# Fitting a minibinder to a strand of a heat-shock protein

A binder at this site must satisfy the backbone hydrogen-bonding groups of a β-strand while covering hydrophobic side chains that lie among polar and charged ones. The target is a heat-shock protein, or possibly one domain of it, from an unclassified Candidatus Omnitrophota bacterium.

Target sequence: MWRFIMENEILKPTVCPNVLVKHDDKNEGLDVEVDLPAVDKNKIDLTLGESGFCVYAERDDEKYEGCFHLAHLVNKNKAKAKYENGLLKFNVPFKESIKEKNIRIE

Starting 68-residue minibinder: QRPYDFTYAFPDARNPRIQYSAEFFEEDGQLRADLRRNGEFVRRYDAEIRPDESLDAFLRRFRREHVQ

Predicted complex (target, then binder):
């Protein structure tokens, strides 16, 4: 017990990241930005559902964890994400936004 | 339900158990924000993005003026 406690005394605080959600330019999906400063992009875990997403990441002094509701049903299988300059950015199309429309590629 | 232009979510700077979200929208030519704390409505604000102000700068100023 004491050995386990001593090994866990150096725990990083967990914080929820800042998130910005807006409609993309064509109103066919959502553009999402998540502030993840100084994390290793290869250790970012982004999990997307139809009406929300969760993000997990870690840097030297903090863990980032958060789950966020999306006000629209989205096509979770079509999300594309990029991490640059401390920002995780992704676009996700609406689940049923493409009735009689050509598919757009961003 | 009114269309929202964007939503900005951020934690409280001092208490990690508090999460804010601000839903920004335009109504009658006026930018407004509905602030929620842990999902509960707190207040509607009138807001203005200044002519020389980026969205990021505006969001930091909004957060500083009304929340932090």
């Amino acid at each position: 017990m004491w050995r386990f406690i001593m090994e866990n005394e150096i725990l990083k605080p967990t914080v929820c990241p800042n998130v910005l959600v807006k409609h993309d330019d064509k109103n066919e999906g959502l553009d999402v930005e998540v502030d993840l400063p100084a994390v290793d992009k290869n250790k970012i875990d982004l999990t997307l559902g139809e009406s929300g997403f969760c993000v997990y990441a870690e840097r030297d002094d903090e863990k980032y964890e958060g789950c966020f509701h999306l006000a629209h049903l989205v096509n979770k299988n079509k999300a594309k994400a990029k991490y640059e300059n401390g920002l995780l950015k992704f676009n996700v199309p609406f689940k049923e936004s493409i009735k009689e429309k050509n598919i757009r590629i961003e | 339900q009114r269309p929202y232009d964007f939503t900005y979510a951020f934690p409280d700077a001092r208490n990690p158990r508090i999460q804010y979200s601000a839903e920004f929208f335009e109504e009658d030519g006026q930018l407004r924000a509905d602030l929620r704390r842990n999902g509960e409505f707190v207040r509607r604000y009138d807001a203005e993005i200044r002519p020389d102000e980026s969205l990021d700068a505006f969001l930091r100023r909004f957060r500083r003026e009304h929340v932090q």

All structures and effects here are computed rather than measured, with each effect judged by comparing predicted interfaces.

Initially, Thr7 and Ala9 in the binder's first strand form backbone hydrogen bonds with target Val21 and Val19, and its first helix reaches target Leu20 and Asn18. Edits are always to the binder. Each variant is built on and compared with the baseline, the best design so far, and its edits carry forward only where stated.

## Variant 1

Q: What follows from leucine in place of Phe6, proline in place of Ala9 and glutamate in place of Ala57? Phe6 rests against target Leu20 and Lys22, Ala9 pairs with target Val19 and touches Phe68, and helical Ala57 has no steady contact.

A: The combination is predicted to be severely harmful, and no reliable pose emerges. Proline lacks the amide hydrogen used in strand pairing, making it the likeliest culprit, but its effect is not isolated.

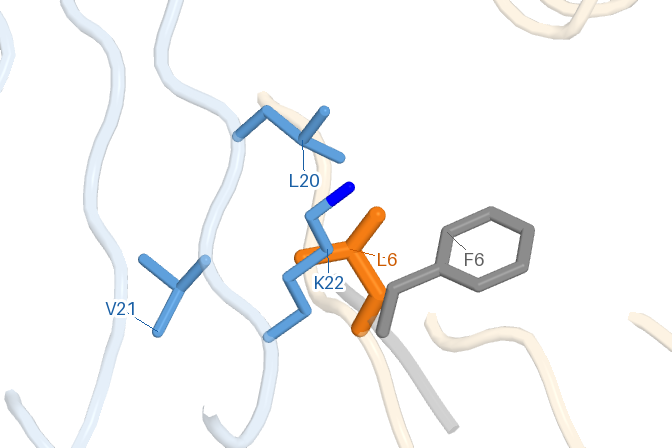
Leucine (orange) in place of Phe6 (gray), overlaid on the earlier pose, with target Leu20, Val21 and Lys22 in blue. Throughout, dashed lines are the polar contacts of just the one model drawn; the text follows the consensus of the predictions, so the two can differ.

## Variant 2

Q: Helical Leu55 only grazes target Leu20 and Lys22. What does glutamate in place of Leu55 do?

A: The edit is predicted to be neutral. Glu55 forms a salt bridge with target Lys22; elsewhere, binder Gln19 gains contact with target Phe68 and binder Tyr8 loses target Val19. The cost of desolvating the charges may cancel their attraction.

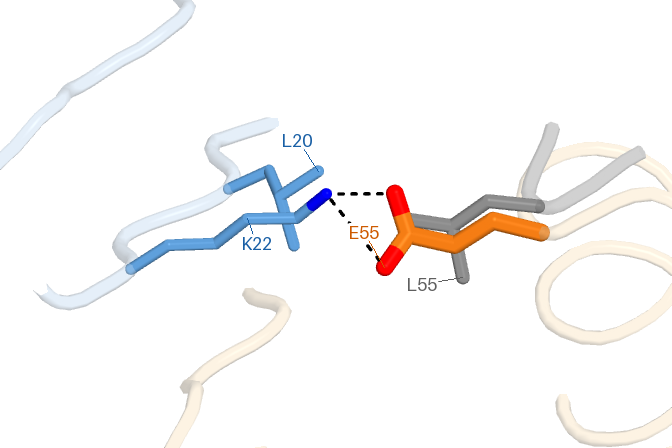
Glutamate in place of Leu55, with target Leu20 and Lys22.

## Variant 3

Q: Loop residue Asp5 brushes target Lys22 and His23. How does glutamate in place of Asp5 fare?

A: It is predicted to be harmless, without benefit. The same faint contacts persist, and binder Gln19 meets target Phe68. With the charge preserved, extra length seems to matter little.

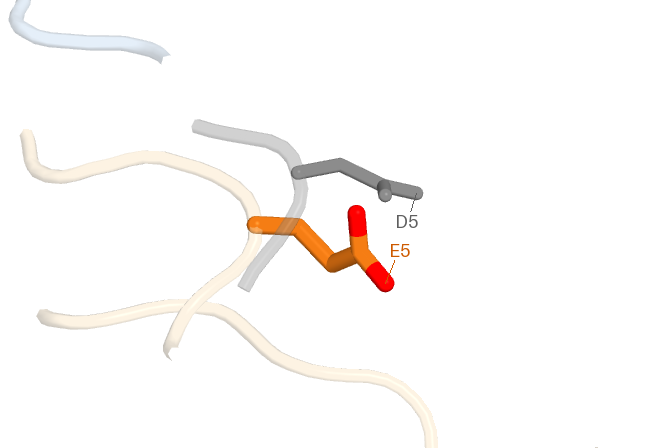
Glutamate in place of Asp5, with no target residue close enough to draw.

## Variant 4

Q: Asp56, in the first helix, has no steady target contact. What about lysine in place of Asp56?

A: This edit is predicted to be strongly beneficial and enters the baseline. Lys56 forms salt bridges with target Glu33 and Asp35. Reversing the charge probably replaces repulsion from this acidic pair with attraction.

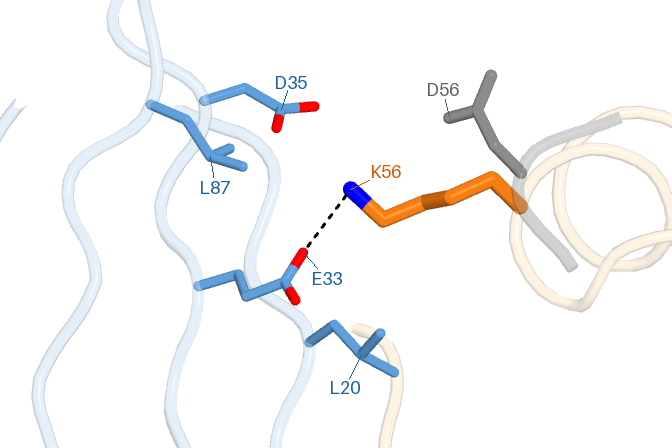
Lysine in place of Asp56, with target Leu20, Glu33, Asp35 and Leu87.

## Variant 5

Q: What comes of threonine in place of Ser21, glutamate in place of Leu55 and alanine in place of Leu59? Second-strand Ser21 has no steady contact; in the helix, Leu55 grazes target Leu20 and Leu59 packs against it.

A: Together they are predicted to be helpful, and all three carry forward. Glu55 bridges to target Lys22, while Thr21 and Ala59 make no lasting contact. No single edit earns the credit, particularly as Glu55 alone is neutral on the starting design.

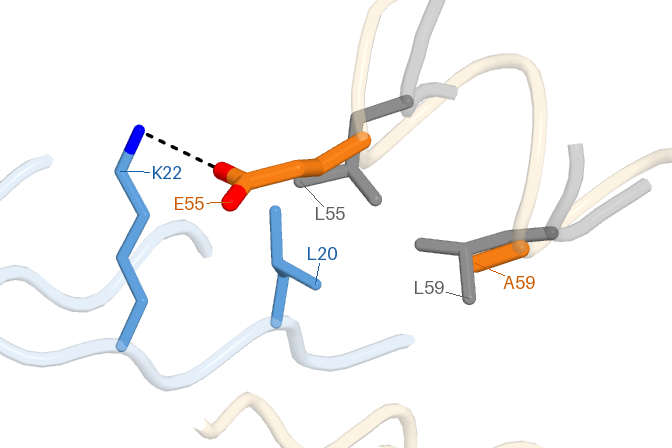
Glutamate in place of Leu55 and alanine in place of Leu59, with target Leu20 and Lys22.

## Variant 6

Q: Binder Pro16 sits in a loop, just reaching target Thr14. How does leucine in place of Pro16 compare?

A: The swap is predicted to be deleterious, although Leu16 settles against target Val15. Losing proline's rigidity may cost the loop more than the new contact returns.

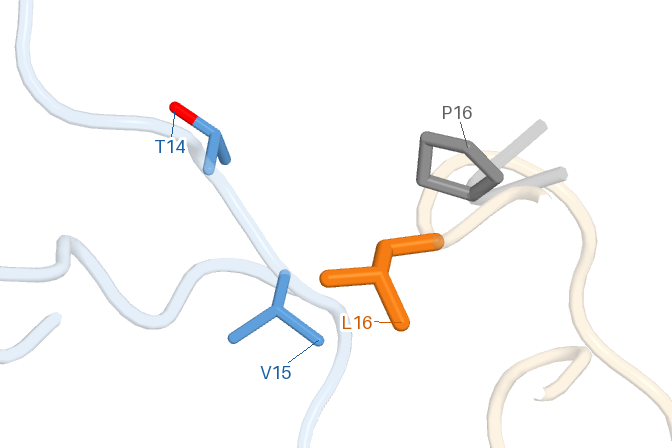
Leucine in place of Pro16, with target Thr14 and Val15.

## Variant 7

Q: Lys56 lies against target Leu20 and bridges to target Glu33 and Asp35. What happens with serine in place of Lys56?

A: The change is predicted to be neutral, so lysine stays. Ser56 hydrogen-bonds to target Glu33, and binder Phe10 gains contact with target Asn18. Since an uncharged donor does about as well, much of lysine's earlier benefit may come from removing aspartate.

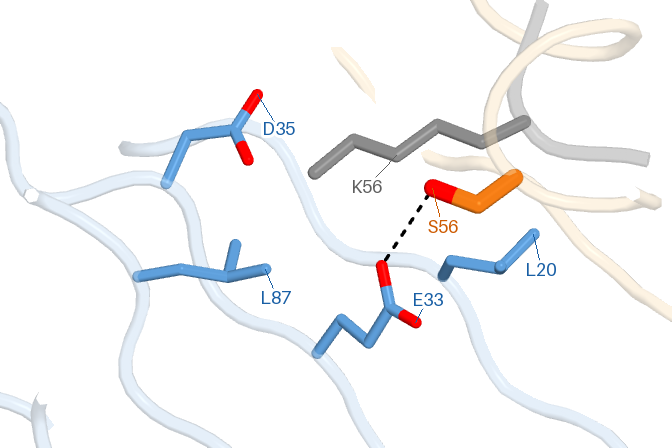
Serine in place of Lys56, with target Leu20, Glu33, Asp35 and Leu87.

## Variant 8

Q: Ala9 pairs with target Val19 and touches target Phe68. What is the effect of leucine in place of Ala9?

A: Leucine is predicted to be harmful. It keeps both interactions and adds packing against target Val19, but binder Tyr8 loses its own contact with that valine. The branched side chain may crowd the paired strands.

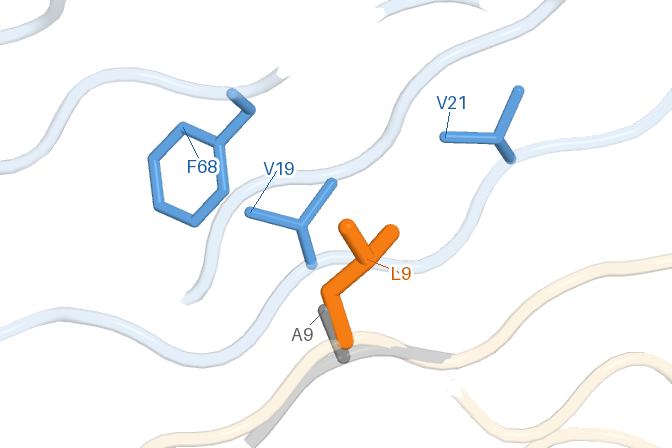
Leucine in place of Ala9, with target Val19, Val21 and Phe68.

## Variant 9

Q: Thr7 pairs with target Val21, second-strand Gln19 skims target Cys16 and Phe68, and Glu55 bridges to target Lys22. What results from tryptophan in place of Thr7, aspartate in place of Gln19 and tyrosine in place of Glu55?

A: The set is predicted to be deleterious. Trp7 keeps the pairing and covers target Val19, Val21 and Phe68; Asp19 meets target Cys16; Tyr55 trades the salt bridge for packing. Added contact does not ensure improvement, though the responsible edit cannot be identified.

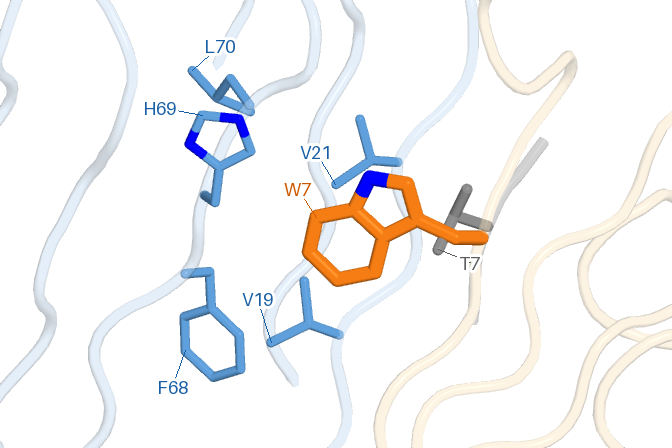
Tryptophan in place of Thr7, with target Val19, Val21, Phe68, His69 and Leu70.

## Variant 10

Q: Pro11, in the first strand, rests on target Cys16. What does isoleucine in place of Pro11 do?

A: This lone edit is predicted to be highly deleterious, leaving the binder's placement uncertain. Both residues are nonpolar, so proline's compact shape or backbone restraint is probably what counts.

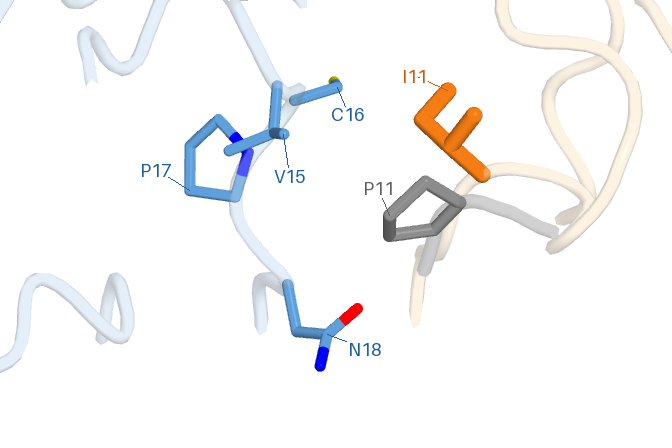
Isoleucine in place of Pro11, with target Val15, Cys16, Pro17 and Asn18.

## Variant 11

Q: What about glutamine in place of Ala9, the strand residue that pairs with target Val19 and touches target Phe68?

A: Glutamine is predicted to be neutral. The backbone bond survives while the Phe68 contact disappears, suggesting that contact is dispensable. Size alone cannot explain leucine's penalty; glutamine may turn toward solvent more readily.

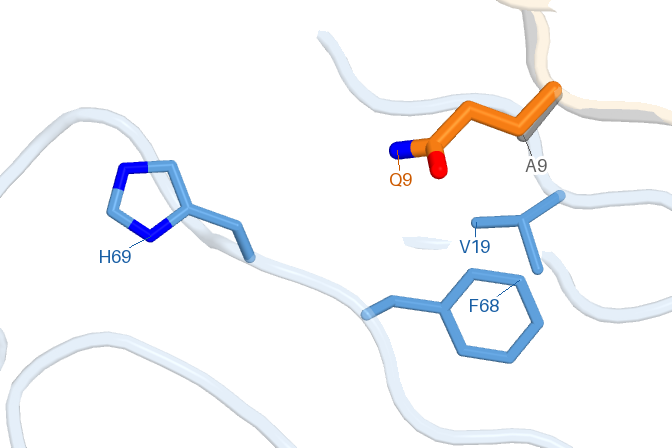
Glutamine in place of Ala9, with target Val19, Phe68 and His69.

## Variant 12

Q: Helical Phe58 makes no lasting contact with the target. How does alanine in place of Phe58 fare?

A: Removing the ring is predicted to be beneficial, and Ala58 joins the baseline. It has no steady target contact either, so contacts do not explain the gain. The helix may settle differently within the binder.

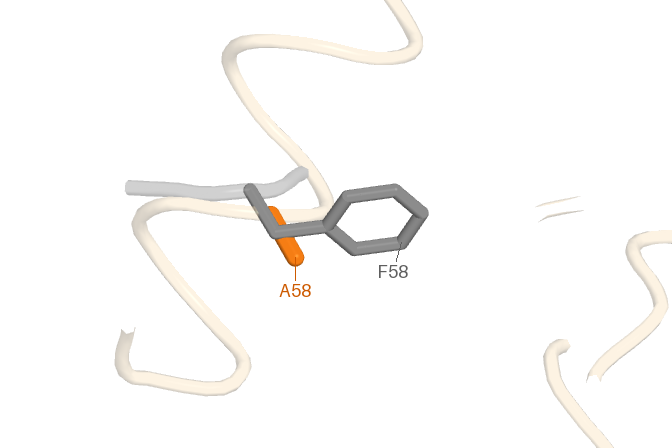
Alanine in place of Phe58, with no target residue close enough to draw.

## Variant 13

Q: Arg2 lies in a loop without a steady target partner. What follows from glycine in place of Arg2?

A: The edit is predicted to be neutral. Gly2 also lacks a partner, consistent with a position outside the interface. Binder Tyr8 picks up a hydrogen bond to target Asn18, without evident benefit.

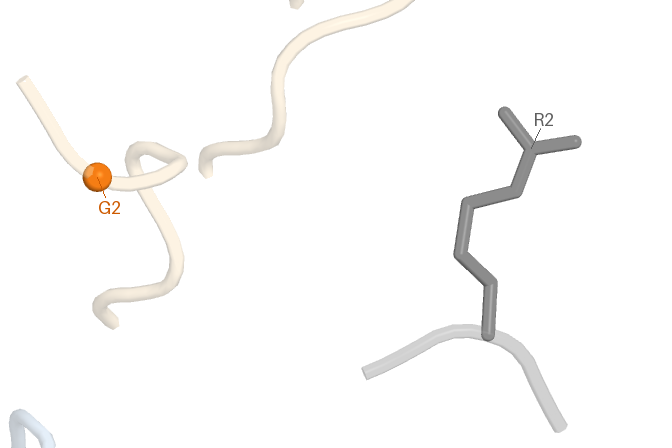
Glycine in place of Arg2, with the old binder overlaid on the new pose and no target residue nearby.

## Variant 14

Q: In the current baseline, strand residue Phe6 leans on target Lys22. What happens with methionine in place of Phe6?

A: Methionine is predicted to be harmful, despite reaching both target Leu20 and Lys22. A flat, rigid ring may support the lysine side chain better than a flexible thioether does.

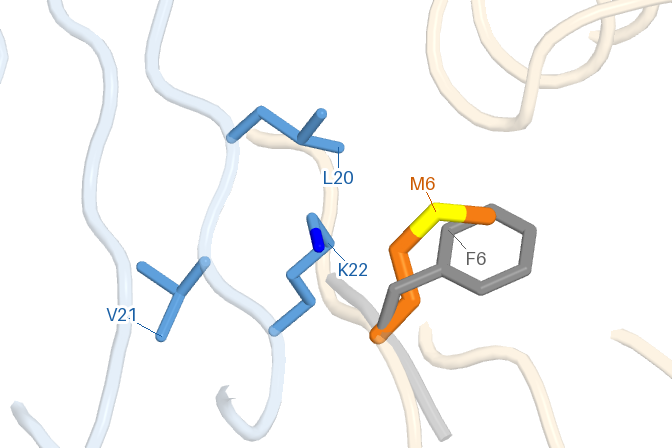
Methionine in place of Phe6, with target Leu20, Val21 and Lys22.

## Variant 15

Q: Tyr8, in the first strand, lies across target Asn18, Val19 and Leu20. How does histidine in place of Tyr8 compare?

A: It is predicted to be very harmful. His8 scarcely reaches those residues, and new contacts from binder Gln19 to target Cys16 and Phe68 do not compensate. The smaller, more polar ring probably leaves this surface poorly covered.

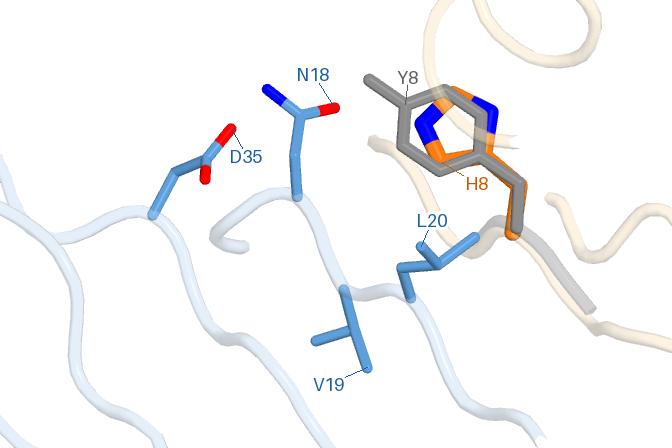
Histidine in place of Tyr8, with target Asn18, Val19, Leu20 and Asp35.

## Variant 16

Q: What about tryptophan in place of Tyr8, whose ring covers target Asn18, Val19 and Leu20?

A: Tryptophan is predicted to be deleterious, though less so than histidine. It retains those contacts, while binder Phe6 gains target Leu20 and binder Gln19 gains target Phe68. The contacts leave the loss unexplained; tyrosine's shape or hydroxyl may fit better.

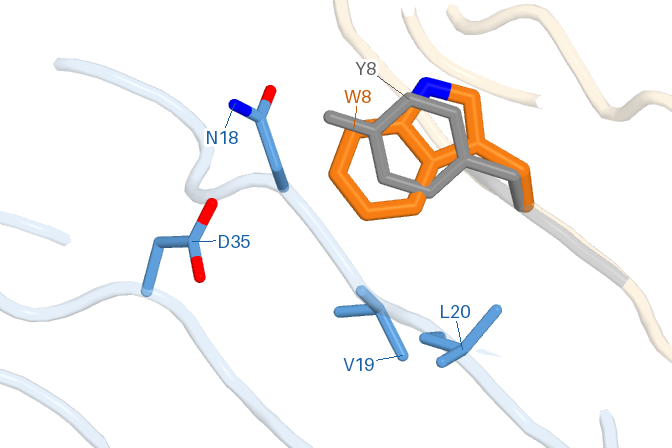
Tryptophan in place of Tyr8, with target Asn18, Val19, Leu20 and Asp35.

## Variant 17

Q: What is the effect of serine in place of Asp5, the loop residue that brushes target Lys22 and His23?

A: Serine is predicted to be harmful, although the faint contacts are unchanged. Because glutamate is tolerated here, negative charge may contribute through longer-range attraction to target Lys22.

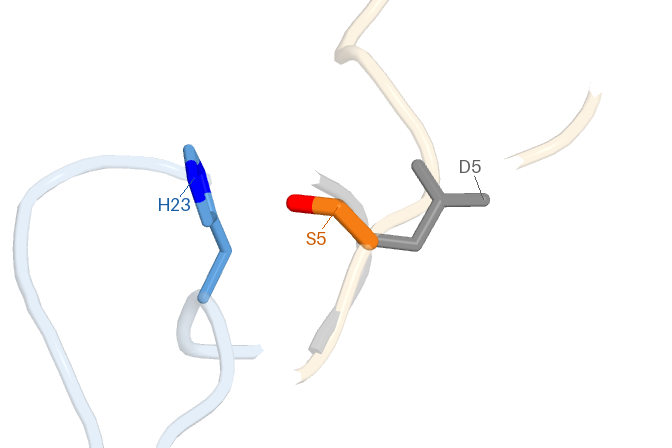
Serine in place of Asp5, with target His23.

## Variant 18

Q: Asn38 occupies a loop with no steady target contact. What does glutamate in place of Asn38 do?

A: The edit is predicted to be helpful and is kept. Glu38 itself stays off the target, but binder Pro11 and Pro16 now meet target Val15, and Pro16 forms a backbone hydrogen bond with target Cys16. Binder Arg63 loses its hydrogen bond to target Asn18. The benefit appears indirect, perhaps from a shift in how the binder sits.

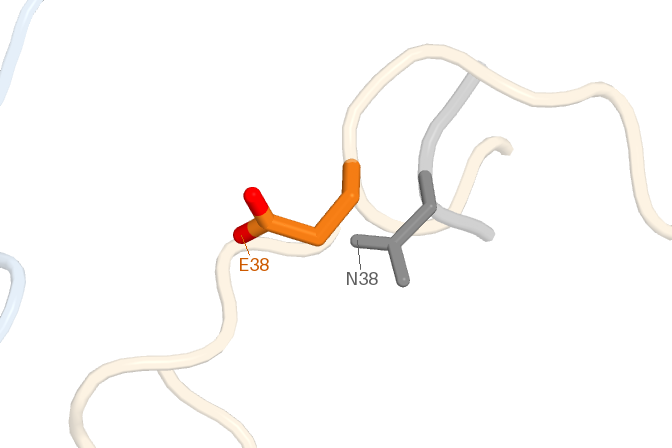
Glutamate in place of Asn38, with no target residue close enough to draw.

## Variant 19

Q: Helical Arg63 now only grazes target Asn18. How does serine in place of Arg63 fare?

A: Serine is predicted to be neutral, and the baseline stands. Ser63 has no lasting contact, while binder Phe6 gains target Leu20. The arginine apparently contributes little in this pose.

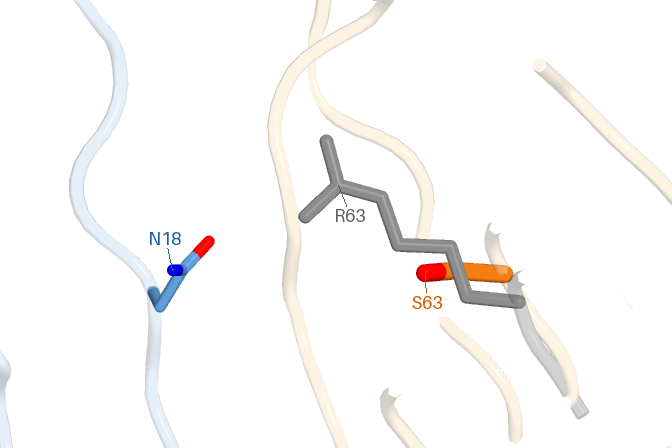
Serine in place of Arg63, with target Asn18.

## The best design and what the target wants

The overall best design is variant 18: QRPYDFTYAFPDARNPRIQYTAEFFEEDGQLRADLRREGEFVRRYDAEIRPDESEKAAARRFRREHVQ

It carries Thr21, Glu38, Glu55, Lys56, Ala58 and Ala59. Together these edits are predicted to be strongly beneficial relative to the start, and the interface is modelled with confidence.

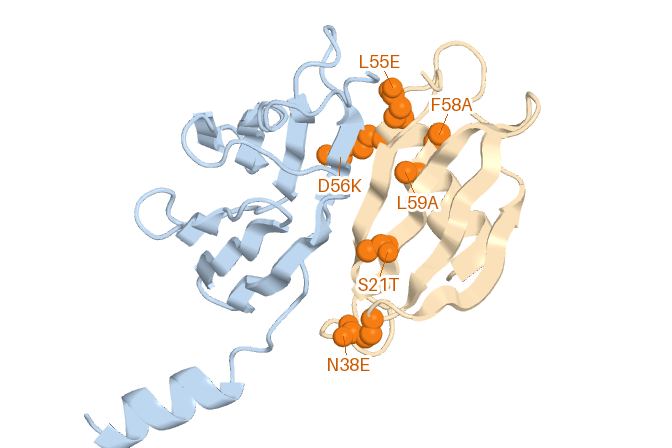
The final complex, with the target pale blue, the binder pale orange and side chains that differ from the start as orange spheres.

The predictions favor a binder strand whose positions 7 and 9 pair with the backbone of target Val21 and Val19. Along it, they prefer phenylalanine at 6 against target Lys22, tyrosine at 8 across target Asn18 to Leu20, alanine or glutamine at 9, and proline at 11. Binder Pro16 joins Pro11 at target Val15 and Cys16. In the final model, binder Arg17 also touches target Thr14, while binder Gln19 meets target Cys16 and Phe68 and hydrogen-bonds to the backbone of target Cys67.

Around that strand, the predictions favor lysine or serine at binder position 56, facing the target's acidic Glu33 and Asp35, and an acidic residue at 5, where aspartate ends up hydrogen-bonded to target His23. They also favor binder Glu38 and Ala58, neither of which steadily contacts the target.

They disfavor aspartate at 56, serine at 5, methionine at 6, histidine or tryptophan at 8, leucine and probably proline at 9, and branched hydrophobic replacements for the prolines at 11 and 16. Extra packing alone is a poor guide to predicted improvement at this site.